Q: The target is a type II toxin-antitoxin system RelE/ParE family toxin from Sphingomonadaceae.

Target sequence: MTVGYVLSAAAEADLRDIIRYTRRQWGDTQTRAYIAKLQCGIESVSAGQGVFRDMTALYPGLRMVHCEHHFIFCLPRAKAPALVVAMFHERMDLMTRVADRLK

Starting minibinder: NRRLALLKIYLFYYQKIYKKYEAKKISKKEQEKIAKEMEKLMEKMIKKGASKEEIQKALDEFIKKQ

Computed backbone of the complex, before any changes:
């Protein structure tokens, strides 16, 4: 079974932060359920399925999806799995944070 | 880089739409429709060669109408 996406090092750190915060607030069971929902969202946007924002006109290949309480950004690649570059809480300043990730 | 600057403008106003309609408890589907209208306005202005400032002013006015 081929994985349709890879997390960048920065996105992996984002996920670890999400897990830590959610576990502190809601415990292990709720955290696992929440992460499963985010993973489903990542799988869908990586495959070009479901509801997502195609932002190619502004940055080549960039996709954004609002999944649960996080925005997930990814870049599809021609001969590699899509690259997830960021997972930011919906309350974060996206303008600054996304720009820093696309350098 | 012009594309990165325009991306920043888009994300700023996209998030404003989200926060405004979250406060009004408007559905995500309706939020997406409005975000699409904003995107089309911005693309139209970009094609016409509008400045960053002109785009920001138009988006400010767009948000006020919502």
């Amino acid at each position: 079974m081929t994985v349709g996406y890879v997390l960048s090092a920065a996105a992996e750190a984002d996920l670890r932060d999400i897990i830590r915060y959610t576990r502190r607030q809601w415990g292990d069971t709720q955290t696992r359920a929440y992460i499963a929902k985010l993973q489903c969202g990542i799988e869908s946007v990586s495959a070009g399925q479901g509801v997502f924002r195609d932002m190619t006109a502004l940055y080549p290949g960039l996709r954004m999806v609002h999944c649960e309480h996080h925005f997930i950004f990814c870049l599809p690649r021609a001969k590699a799995p899509a690259l997830v570059v960021a997972m930011f809480h919906e309350r974060m300043d996206l303008m600054t944070r996304v720009a820093d990730r696309l350098k | 880089n012009r594309r990165l600057a325009l991306l920043k403008i888009y994300l700023f106003y996209y998030q404003k739409i989200y926060k405004k309609y979250e406060a009004k408890k408007i559905s995500k589907k309706e939020q997406e429709k409005i975000a699409k209208e904003m995107e089309k306005l911005m693309e139209k202005m970009i094609k016409k060669g509008a400045s960053k400032e002109e785009i920001q002013k138009a988006l400010d006015e767009f948000i006020k109408k919502q």

A: All structures and binding outcomes here are computed, not measured.

Q: Binder Arg3, Leu11 and Met42 all go to Tyr. Arg3 contacts target Leu58 and Pro60, Leu11 sits among Met55, Phe73, Leu94, Met95 and Val98, and Met42 grazes Leu58. Good idea or bad?

A: Bad idea; predicted binding drops sharply, with no reliable pose. Tyrosine may overfill Leu11's greasy pocket, though no mutation is isolated.

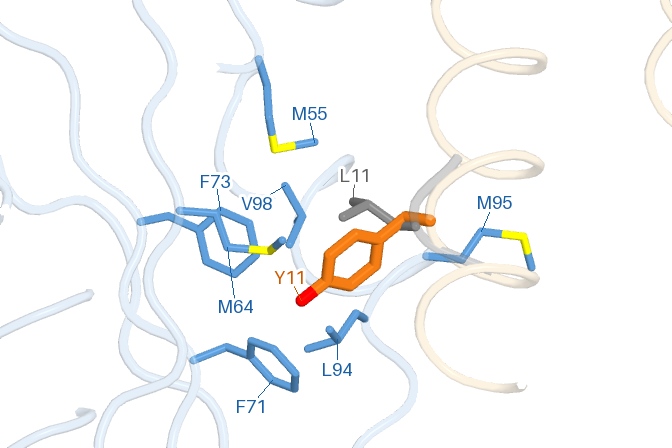
Leu11 to Tyr, overlaid on the earlier pose near Met55, Phe73 and Leu94, with the old side chain gray, the new orange and target residues blue. Dashes in these pictures mark polar contacts in a single prediction; a bond that most other predictions lack is treated as absent in the text.

Q: Judge binder Phe12 to Tyr, which rests on target Met95. Does binding drop?

A: No, it holds steady in the prediction. The ring keeps that contact, and the hydroxyl seems to add nothing.

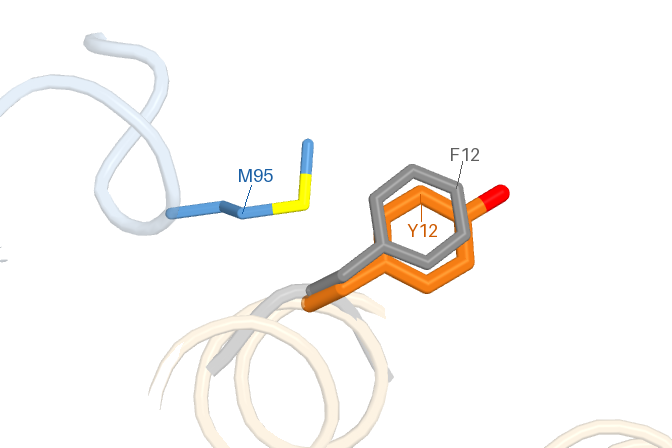
Phe12 to Tyr beside target Met95.

Q: Binder Lys19 has no lasting target contact. Up, down or flat after Lys19 to Trp?

A: Flat, as modelled. Tryptophan lies against target Glu90 and Arg91, perhaps too superficially to matter.

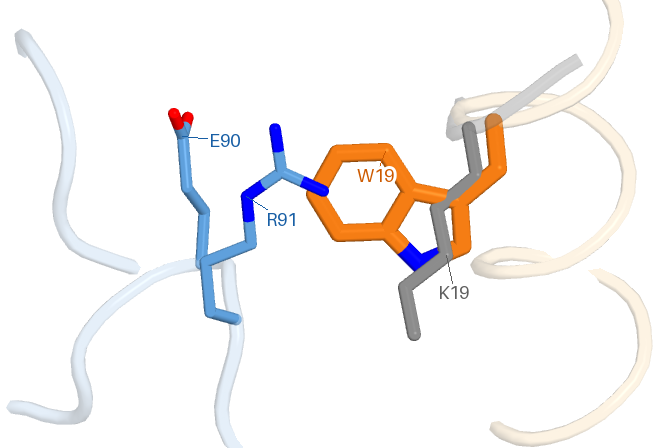
Lys19 to Trp with target Glu90 and Arg91.

Q: Tyr14 to Ile, Glu32 to Trp and Glu39 to Trp? Binder Tyr14 contacts target Met64 and Phe71, Glu32 brushes Val51 and Arg53, and Glu39 salt-bridges to Arg53. Good idea or bad?

A: Neither, really; predicted binding holds steady. Trp32 covers target residues 51–53 and 64–66, and Trp39 meets Arg53, Met55, Ala57 and Leu58. Losing the salt bridge and most of position 14's packing may offset those gains.

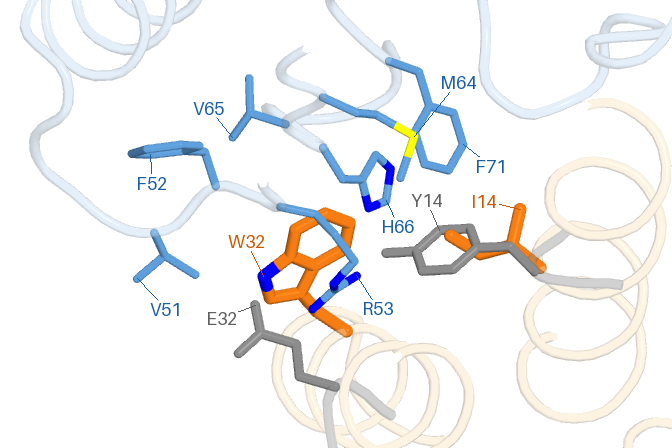
Glu32 to Trp and Tyr14 to Ile near target Arg53, Met64 and Phe71.

Q: Binder Gln15 leans on target Leu94 and hydrogen-bonds to the backbone of Glu90, Met92 and Leu94. Does Gln15 to Tyr lower binding?

A: Yes, predicted binding drops, and the pose becomes uncertain. Glutamine's amide both donates and accepts hydrogen bonds, in an arrangement tyrosine probably cannot copy.

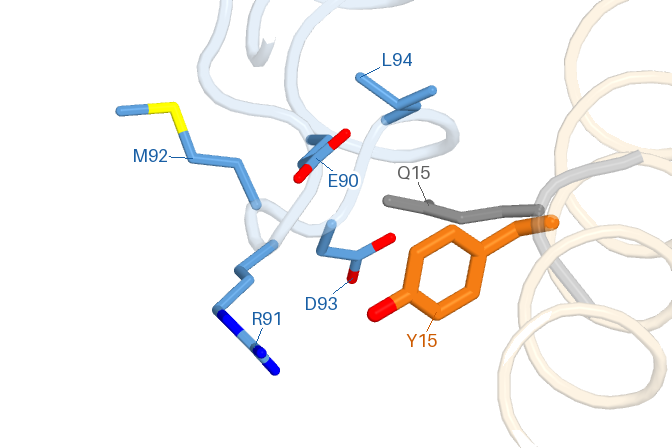
Gln15 to Tyr with target Glu90, Met92 and Leu94.

Q: Up, down or flat after Tyr14 to Phe, the binder ring on target Met64 and Phe71?

A: Predicted flat. Both contacts survive, so the hydroxyl looks dispensable.

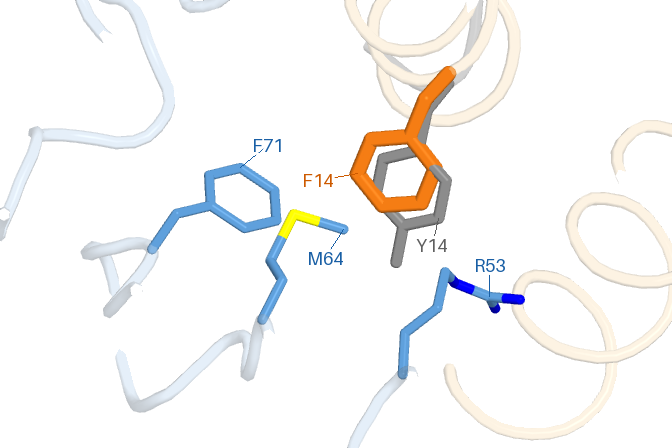
Tyr14 to Phe near target Met64 and Phe71.

Q: Binder Arg3 to Met, against target Leu58 and Pro60: good idea or bad?

A: Neither; computed binding is about the same. Methionine keeps those neighbours and adds Tyr59, suggesting this spot needs no charge. The starting sequence remains the working design.

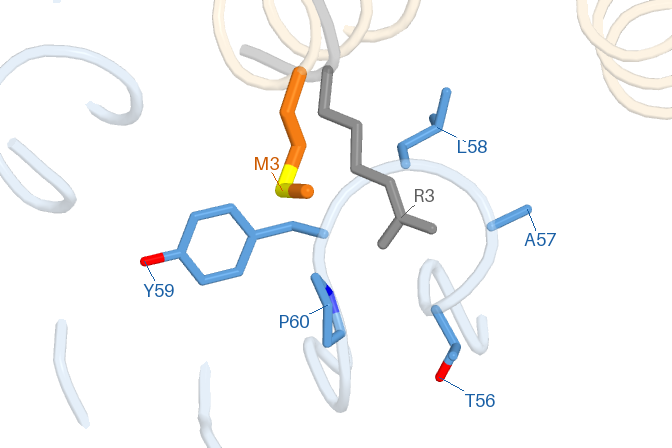
Arg3 to Met along target Leu58, Tyr59 and Pro60.

Q: Judge Leu4 to Glu, Leu7 to Ile and Lys19 to Trp together. Binder Leu4 touches target Ala99, Leu7 touches Leu58, Tyr59 and Leu62, and Lys19 has no steady partner. Does binding drop?

A: No, predicted binding climbs, and this becomes the working design. Glu4 keeps Ala99 but nears the like-charged Asp100, Ile7 retains only Tyr59, and Trp19 meets Glu90 and Arg91. These contacts don't explain the gain, and Trp19 alone was neutral.

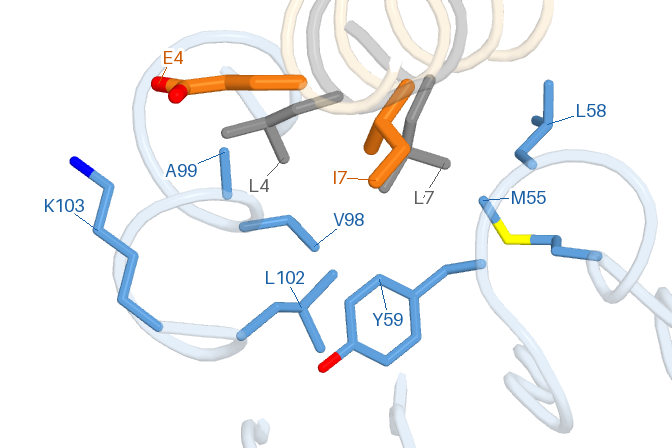
Leu7 to Ile and Leu4 to Glu near target Tyr59 and Ala99.

Q: Binder Lys8 lies against target Met95. Up, down or flat after Lys8 to Ile?

A: Far down in the prediction, with no dependable pose. A short, branched side chain may fit worse than flexible lysine, though that contact hardly explains so large a loss.

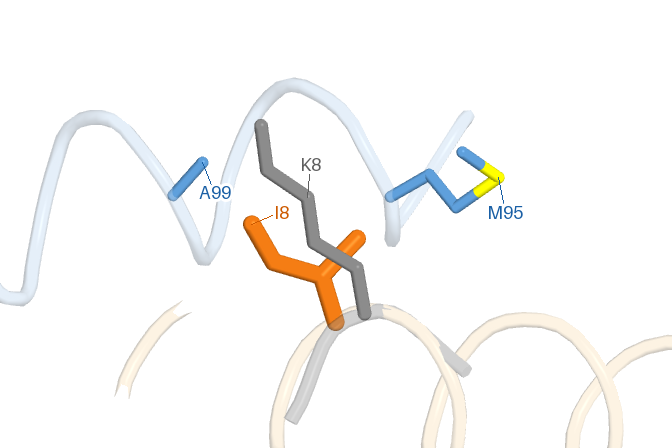
Lys8 to Ile near target Met95 and Ala99.

Q: Lys8 to Arg, Gln15 to Gly and Trp19 to Glu? These binder residues contact, respectively, target Met95, the Met92 and Leu94 backbone, and Glu90 and Arg91. Good idea or bad?

A: Bad idea; modelled binding falls steeply and the placement is unreliable. Glycine removes the bonding amide and can weaken a helix, while Glu19 could repel target Glu90. Arginine's share is unknown.

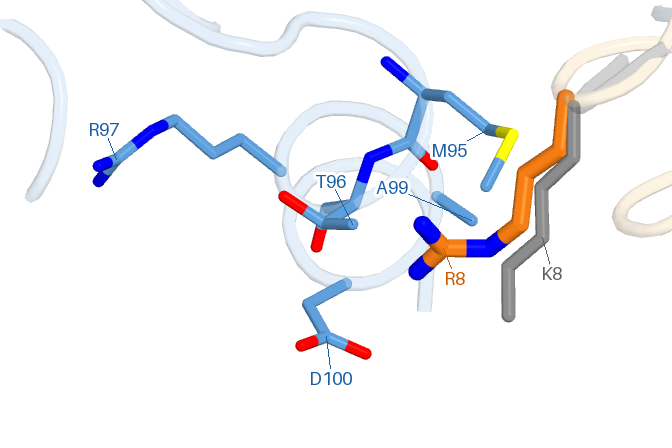
Lys8 to Arg, overlaid on the earlier pose near target Met95, Ala99 and Asp100.

Q: Judge Ile7 to Leu, Phe12 to Tyr and Lys33 to Arg. Binder Ile7 contacts target Tyr59, Phe12 contacts Met95, and Lys33 has no regular partner. Does binding drop?

A: No, it is predicted to hold. Leu7 shifts to Leu58, Tyr12 keeps Met95, and Arg33 stays unengaged. These swaps are probably too conservative to matter.

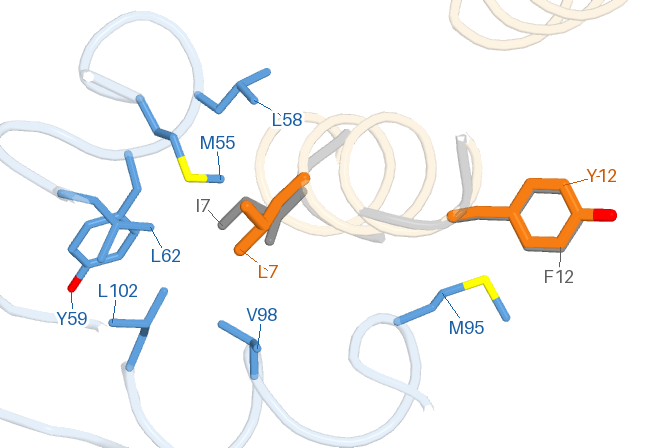
Ile7 to Leu and Phe12 to Tyr near target Leu58, Tyr59 and Met95.

Q: Up, down or flat after Glu4 to Leu, Ile7 to Leu and Glu43 to Lys? These binder residues touch target Ala99, Tyr59 and Ala57, respectively.

A: Down, by the prediction. Leu4 and Lys43 keep their partners, and Leu7 meets Leu58 and Leu62. Leu7 was just tolerated, so suspicion falls on replacing the glutamates, but the contacts show no clear cause.

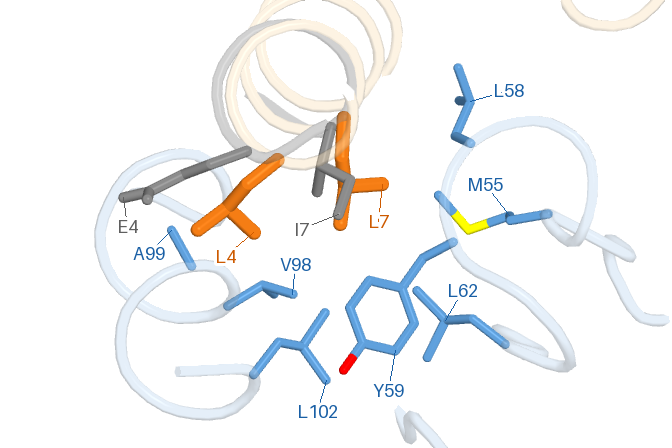
Ile7 to Leu and Glu4 to Leu near target Leu58, Leu62 and Ala99.

Q: Binder Glu22 sits near target Glu90. Glu22 to Lys: good idea or bad?

A: Good idea; predicted affinity rises, and the working design adopts it. Lys22 makes no steady contact, so relief of charge repulsion is the likely reason.

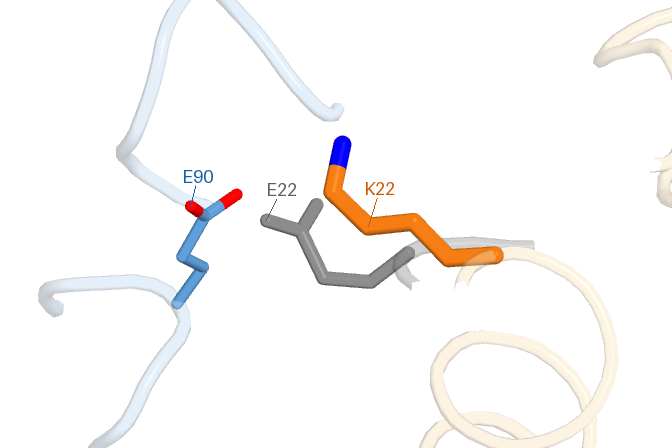
Glu22 to Lys near target Glu90.

Q: Judge binder Gln31 to Phe, where glutamine has no persistent target contact. Does binding drop?

A: No, computed binding holds steady. The ring only skims target Arg53, probably burying little surface.

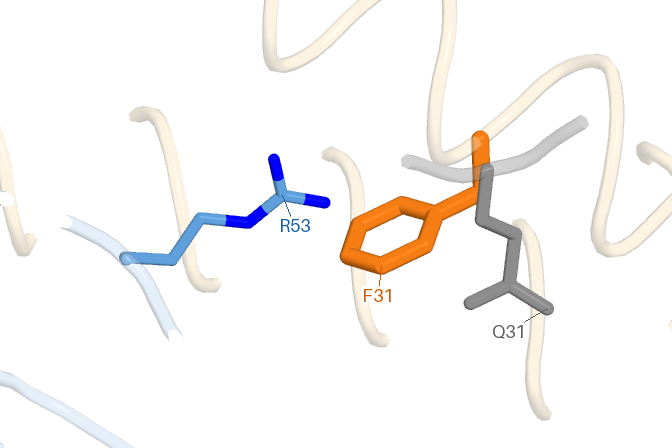
Gln31 to Phe near target Arg53.

Q: Binder Ala35 also lacks a steady partner. Up, down or flat after Ala35 to Val?

A: Up, as predicted, and Val35 joins the working design. It only brushes target Arg53, but binder Arg3, Leu11 and Tyr18 gain contact with target Pro60, Met95 and Glu90, respectively. The extra bulk may seat the binder better.

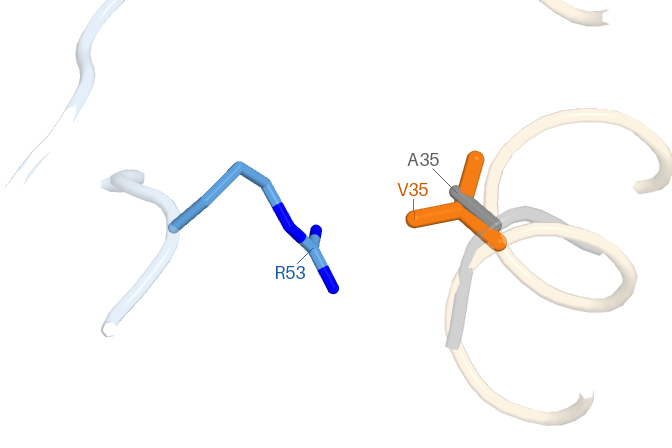
Ala35 to Val beside target Arg53.

Q: Binder Tyr18 packs against and hydrogen-bonds to target His66 and Glu90. Tyr18 to Phe: good idea or bad?

A: Good idea; predicted affinity rises, and the mutation stays. Phe18 nestles against His66 and Phe71, while binder Lys22 now salt-bridges to Glu90 and Val35 settles onto Arg53. Removing the hydroxyl may free Glu90 for the lysine.

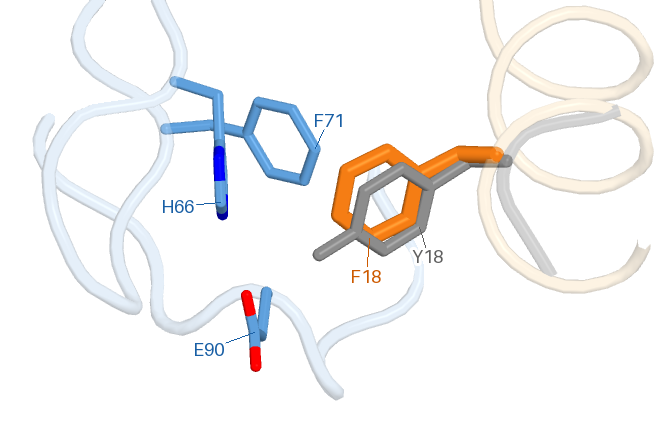
Tyr18 to Phe among target His66, Phe71 and Glu90.

Q: Which design is best overall?

A: That one, carrying Glu4, Ile7, Phe18, Trp19, Lys22 and Val35. It has a confidently modelled interface and far better predicted binding than the start.

Final sequence: NRREALIKIYLFYYQKIFWKYKAKKISKKEQEKIVKEMEKLMEKMIKKGASKEEIQKALDEFIKKQ

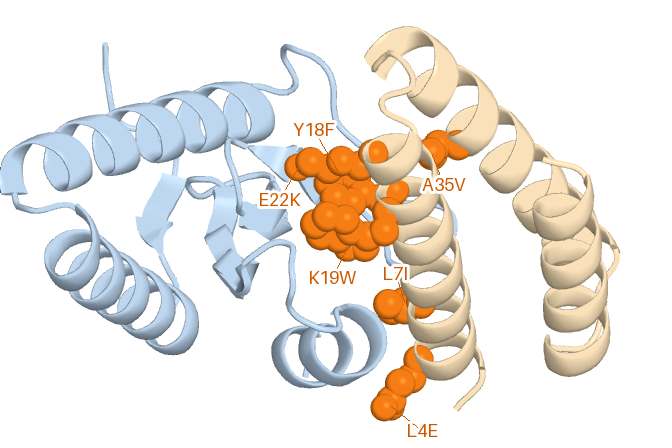
The final complex, with the target pale blue, the binder pale orange and side chains that differ from the start as orange spheres.

Q: What does this target want from a binder?

A: The predictions favor a helix with Leu11 in the target's hydrophobic pocket around Met55, Phe73 and Leu94, and Gln15 bonding to the backbone of Glu90, Met92 and Leu94. Binder position 7 takes leucine or isoleucine, Lys8 and a ring at 12 cover target Met95, and rings at 14 and 18 meet Met64, His66 and Phe71, with phenylalanine preferred at 18.

They also favor lysine at binder position 22, facing target Glu90. On the second helix, Val35 sits against target Arg53, with Glu32 and Glu39 supplying salt bridges.

They disfavor an acid at 22, isoleucine at 8, replacing Gln15 and, less certainly, enlarging Leu11 or replacing Glu4 and Glu43 together. Adding large aromatics around the rim brings no predicted gain by itself.